The target was a pyridoxamine 5'-phosphate oxidase N-terminal domain-containing protein.

Target sequence: MSSLDSILKNSLSQASPHTKEVYSQNPLTANEVIELANSRVLTLAATVRPDGRPHLSPTDLVVVDGVFYLGVDMSMARYRNLRQNPAVTVMLADGWKRQAILEGNADFLDMKSETARGVLEAQKKKYGWVTDALAEFRPAKAFTWKTK

Starting antibody Fv, numbered sequentially along each chain: VH: DVQLQESGPSLVKPSQTLSLTCSVTGDFFGLFDLSWIRKFPGNRLEYMGYVDFDGETEYNPSLKSRISITRDTSKNQYYLDLNSVTTEDTATYYCANSSRHYWGQGTLVTVSA VL: DIVLTQSPATLSVTPGNSVSLSCRASQSPGYALHWYQQKSHESPRLLIKAVSFRLSGIPSRFSGSGSGTDFTLSINSVETEDFGMYFCQQSFDSLSTFGGGTKLEIK

All structures and outcomes here were computed by prediction, and none was measured in a laboratory.

The first variant combined heavy-chain Phe29Ile, in CDR-H1, with light-chain Asp93Ser, in CDR-L3. Phe29 had only grazed the target's Arg40 and Trp129, and Asp93 had brushed its Ser75. Predicted affinity fell relative to the starting design. Neither replacement held a steady contact with the target. Those faint contacts may have been useful, or the original residues may have supported their loops, but the cost could not be assigned to either mutation.

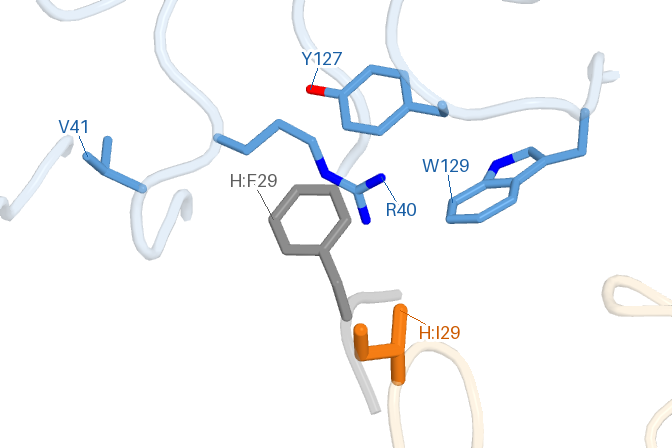
Heavy-chain Phe29Ile, with the old side chain in gray, the new one in orange, and target residues Arg40, Val41, Tyr127 and Trp129 in blue. Dashes in these pictures mark polar contacts in a single prediction; the description keeps to bonds found in a majority of the models.

Next came heavy-chain Phe32Leu, in CDR-H1, and light-chain Phe53Leu, in CDR-L2. Phe32 had rested on the target's Pro58, while Phe53 had lain against its Leu120, Glu121, Lys124 and Val130. Computed binding went down sharply, and the complex could no longer be modelled with confidence. Leucine is hydrophobic but lacks a flat ring, so changing both positions may have disturbed the fit on separate patches at once.

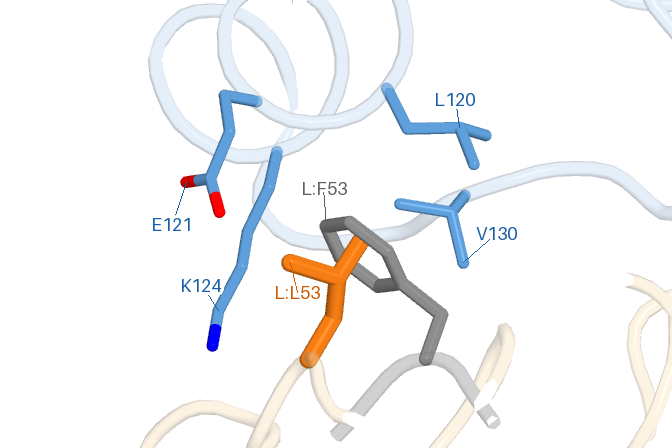
Light-chain Phe53Leu beside target residues Leu120, Glu121, Lys124 and Val130.

Another variant paired light-chain Phe53Val with light-chain Asp93Tyr, altering the ring on the target's Leu120, Glu121, Lys124 and Val130 and the acid beside its Ser75. Predicted affinity stayed about level, and the starting design was retained. Val53 reached only Val130, Tyr93 found no lasting partner, and heavy-chain Phe32 lost its contact with the target's Pro58. The contacts did not explain why so much lost packing cost so little, but a ring at position 53 was evidently dispensable in this combination.

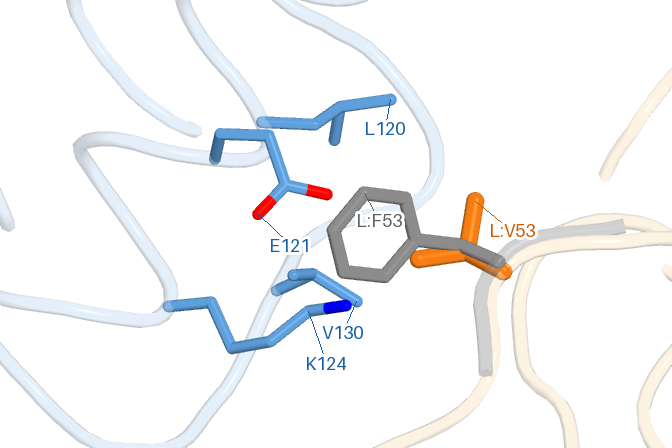
Light-chain Phe53Val with target residues Leu120, Glu121, Lys124 and Val130.

Heavy-chain Phe29Leu was then tried alone, replacing the ring that skimmed the target's Arg40 and Trp129. Computed binding was essentially unchanged. Leu29 made no steady contact, and heavy-chain Leu31 took over from Phe32 against the target's Pro58. The ring's glancing contacts therefore seemed to matter little, which suggested that the first variant's loss had come from the branched shape of isoleucine, from Asp93Ser, or from their combination.

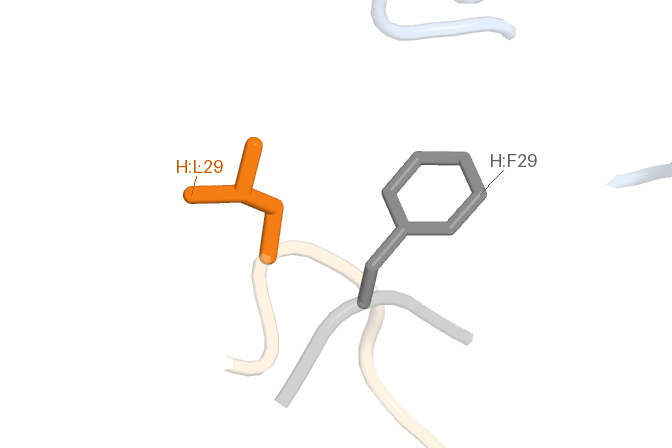
Heavy-chain Phe29Leu, with the old binder laid onto the new pose and no target residue close enough to be drawn.

Light-chain Pro29Val changed a CDR-L1 residue that had only marginal contact with the target's Met74. This variant underperformed the starting design in silico. Valine had no stable contact with the target. Because proline restricts the backbone, its likely contribution was to shape the loop carrying light-chain Tyr31 and Ala32, both of which lay directly on the target.

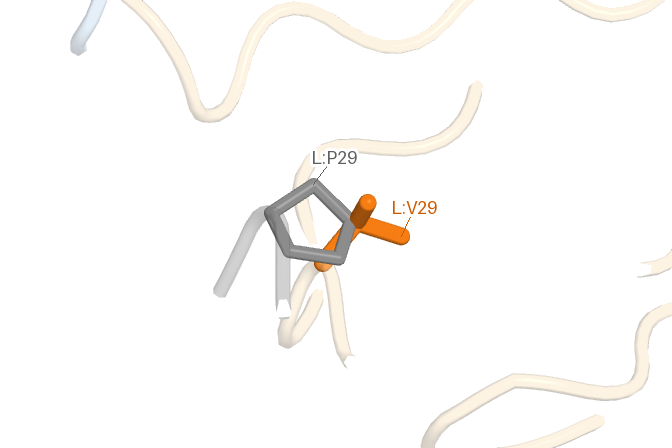
Light-chain Pro29Val, with no target residue near enough to be shown.

In the same loop, light-chain Tyr31His replaced a ring that packed against the target's Met111 and Lys112. Predicted affinity held roughly steady, and the mutation was not kept. Histidine touched the same residues, while heavy-chain Leu31 gained contact with the target's Trp129 and light-chain Lys49 with its Asp132. A smaller, more polar ring apparently covered this patch about as well.

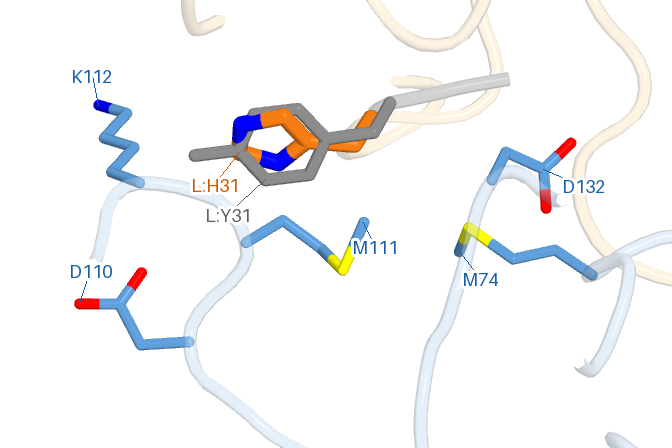
Light-chain Tyr31His among target residues Met74, Asp110, Met111, Lys112 and Asp132.

Heavy-chain Gly30Ile, in CDR-H1, was combined with light-chain Asp93Ser. The glycine had no steady contact, and the aspartate lay at the edge of the target's Ser75. The pair was predicted to diminish binding. Ile30 did pack against the target's Trp129, while Ser93 again found no partner, so an added hydrophobic contact was not enough. Losing glycine's backbone freedom may have strained the loop. Asp93Ser had also now appeared in two weaker predictions, although never by itself.

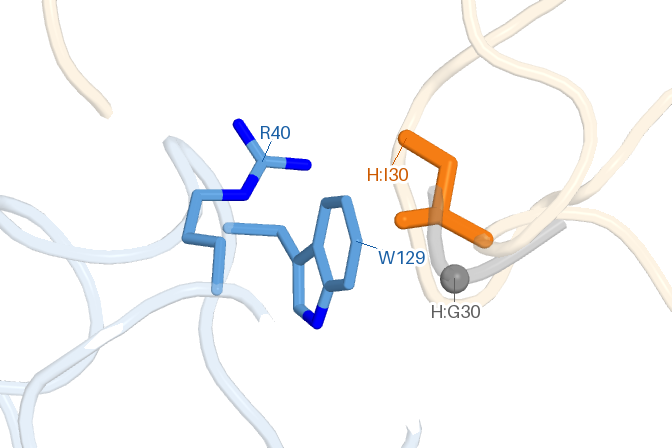
Heavy-chain Gly30Ile near target residues Arg40 and Trp129.

Light-chain Ser52Gly and Phe53Leu altered adjacent CDR-L2 positions. Ser52 had lightly touched the target's Arg117, and Phe53 had covered its Leu120, Glu121, Lys124 and Val130. Predicted affinity fell steeply, leaving no reliable model of the complex. Glycine may have loosened the loop, or leucine may have fitted poorly. Phe53Leu was common to both severe losses, but it was never isolated, and the tolerance of valine argued against blaming the missing ring alone.

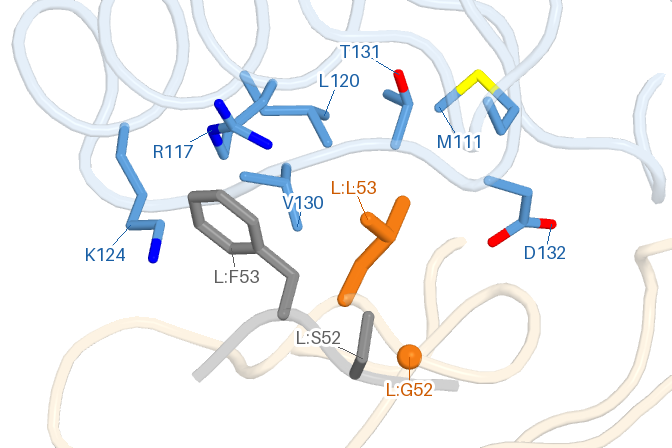
Light-chain Ser52Gly and Phe53Leu facing target residues that include Arg117, Leu120, Lys124 and Val130.

Heavy-chain Ser98Arg lengthened a CDR-H3 side chain that had made no consistent contact with the target. It was predicted to boost binding, and the variant became the best design so far. Arg98 donated a hydrogen bond to the backbone of the target's Ser75 and packed against Met76. Arginine probably suited this loop because its long stem could lie along the methionine while its tip reached the backbone. Elsewhere, heavy-chain Leu31 replaced Phe32 on the target's Pro58, heavy-chain Phe53 met its Leu56, and heavy-chain Glu56 lost a salt bridge to its Arg49.

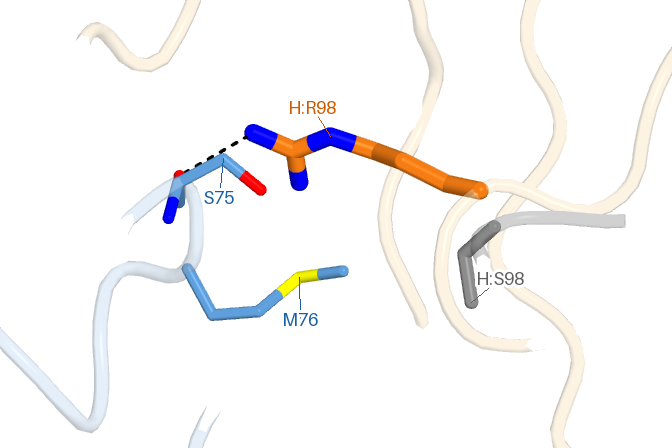
Heavy-chain Ser98Arg with target residues Ser75 and Met76.

On that background, heavy-chain Tyr102Ser, in CDR-H3, was joined by light-chain Ser52Asp. Tyr102 had just reached the target's Trp129, and Ser52 had no steady contact in this design. Computed binding went up, and both mutations were carried forward. Asp52 formed a salt bridge with Arg117 on a target helix. Ser102 made no lasting contact, but light-chain Leu46 and Lys49 now packed against Trp129. In the heavy chain, Phe53, Asp54 and Arg100 lost contacts with the target's Leu56, His55 and Asp60, respectively. Either the new charge pair or extra room around the tryptophan could have accounted for the gain.

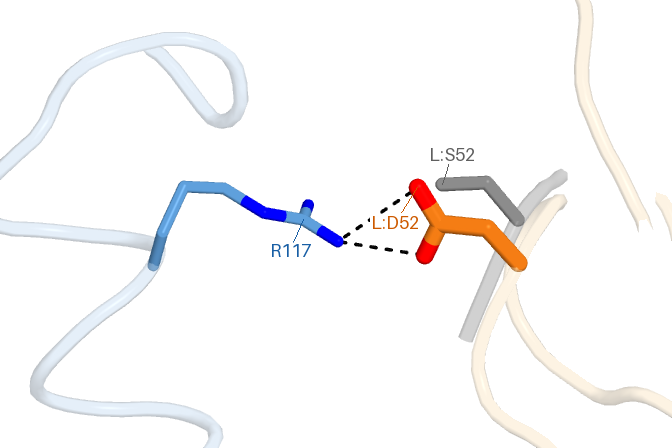
Light-chain Ser52Asp and the target's Arg117.

Heavy-chain Arg98Ser then restored the original serine, removing the side chain that engaged the target's Ser75 backbone and Met76. The variant underperformed the best design so far by a wide margin in silico. Serine only grazed the target's Asp73 and Met76, and the antibody shifted position. Heavy-chain Arg100 and light-chain Leu46 and Lys49 all came away from the target's Trp129. New heavy-chain contacts, from Tyr50 to the target's Ser75 and Arg80 and from Phe53 to its Pro58, did not compensate. Arg98 thus appeared to anchor the whole arrangement, and it stayed.

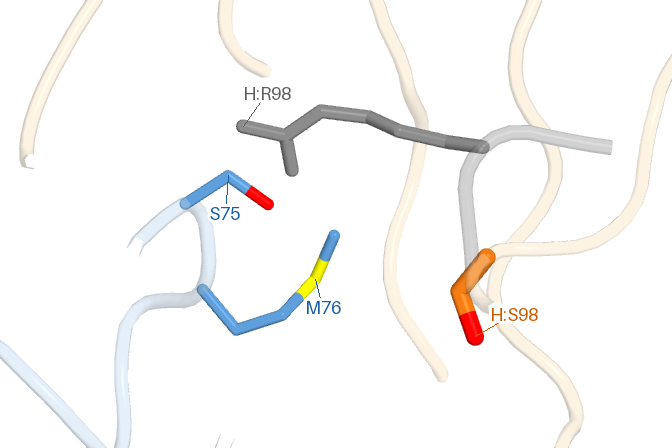
Heavy-chain Arg98Ser beside target residues Ser75 and Met76.

Light-chain Ala32Leu enlarged a CDR-L1 residue that sat against the target's Met74 and Asp132. Computed binding dropped heavily, and no trustworthy bound arrangement emerged. The alanine's methyl group probably already filled the available space, so leucine would have crowded the target's loops and pushed a greasy side chain toward a charged one.

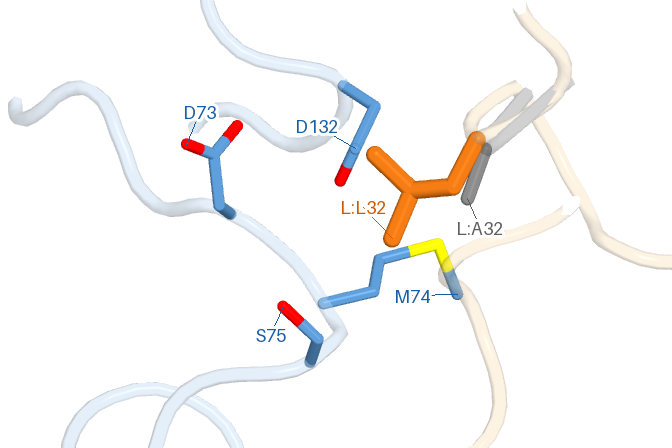
Light-chain Ala32Leu, laid onto the earlier design's pose, with target residues Asp73, Met74, Ser75 and Asp132.

Light-chain Tyr31Phe removed the hydroxyl from the ring lying on the target's Met111 and Lys112. Predicted affinity hardly moved, so tyrosine remained. Phenylalanine preserved the same packing. Together with the histidine result, this suggested that the patch accepted various flat rings and had little use for the hydroxyl.

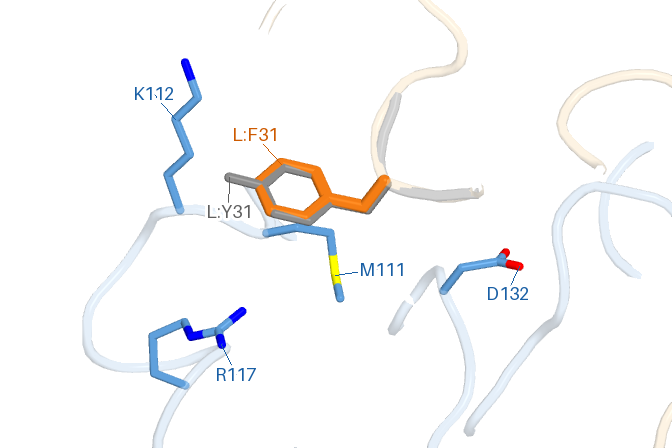
Light-chain Tyr31Phe with target residues Met111, Lys112, Arg117 and Asp132.

Light-chain Phe92Arg exchanged a CDR-L3 ring that packed against the target's Met74 for a flexible, charged side chain. This variant outperformed the best design so far in silico and was kept. Arg92 still packed against Met74, and light-chain Tyr31 gained contact with the target's Asp132. Arginine's stem could plausibly stand in for the ring, and its charge may have suited a region containing the target's Asp73 and Asp132. No new salt bridge appeared, however, so that explanation remained tentative.

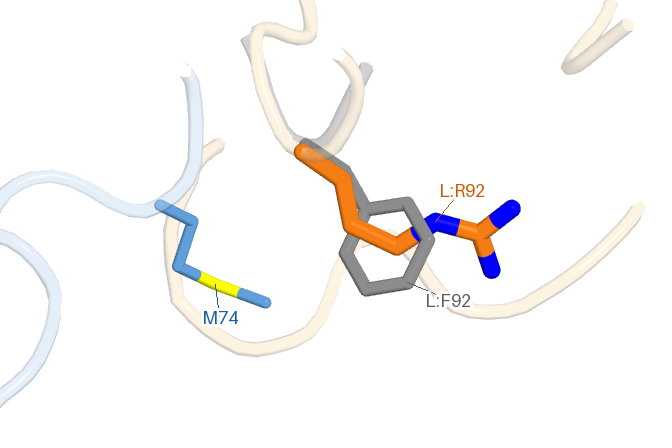
Light-chain Phe92Arg against the target's Met74.

That variant was the best overall, carrying heavy-chain Ser98Arg and Tyr102Ser and light-chain Ser52Asp and Phe92Arg. Its interface was modelled with confidence, and its predicted binding was far above that of the starting design.

Final sequence: VH: DVQLQESGPSLVKPSQTLSLTCSVTGDFFGLFDLSWIRKFPGNRLEYMGYVDFDGETEYNPSLKSRISITRDTSKNQYYLDLNSVTTEDTATYYCANRSRHSWGQGTLVTVSA VL: DIVLTQSPATLSVTPGNSVSLSCRASQSPGYALHWYQQKSHESPRLLIKAVDFRLSGIPSRFSGSGSGTDFTLSINSVETEDFGMYFCQQSRDSLSTFGGGTKLEIK

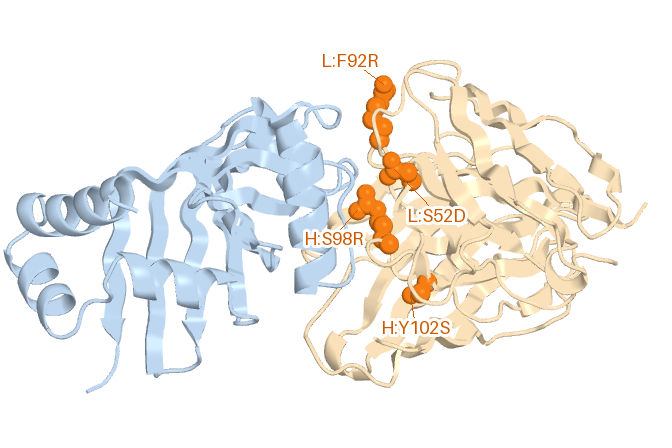
The final complex, with the target in pale blue, the antibody in pale orange, and side chains that differ from the start as orange spheres.

The predictions favored a binder that gripped two target loops. On the loop from Asp73 to Met76, the best-supported choice was arginine at heavy-chain 98, despite the like charge of the target's nearby Arg80. Light-chain Arg92 lay on Met74, and light-chain Ser91 bonded backbone to backbone with Ser75. On the other loop, the target's Trp129 was surrounded by heavy-chain Arg100 and light-chain Leu46, Lys49, Phe53 and Leu55, all offering long or hydrophobic side chains. Lys49 linked the loops through a salt bridge to Asp73 and a hydrogen bond to the Val130 backbone.

Around this core, the favored design placed acids at heavy-chain 54 and light-chain 52, opposite the target's Arg49 and Arg117, and a ring at light-chain 31 over its Met111 and Lys112. The predictions also favored keeping light-chain Ala32 small and light-chain Pro29 in place. They argued against bulk between the target's Met74 and Asp132 and against shortening heavy-chain Arg98. Less firmly, since these mutations were only tried in pairs, they argued against leucine at light-chain 53 and serine at light-chain 93.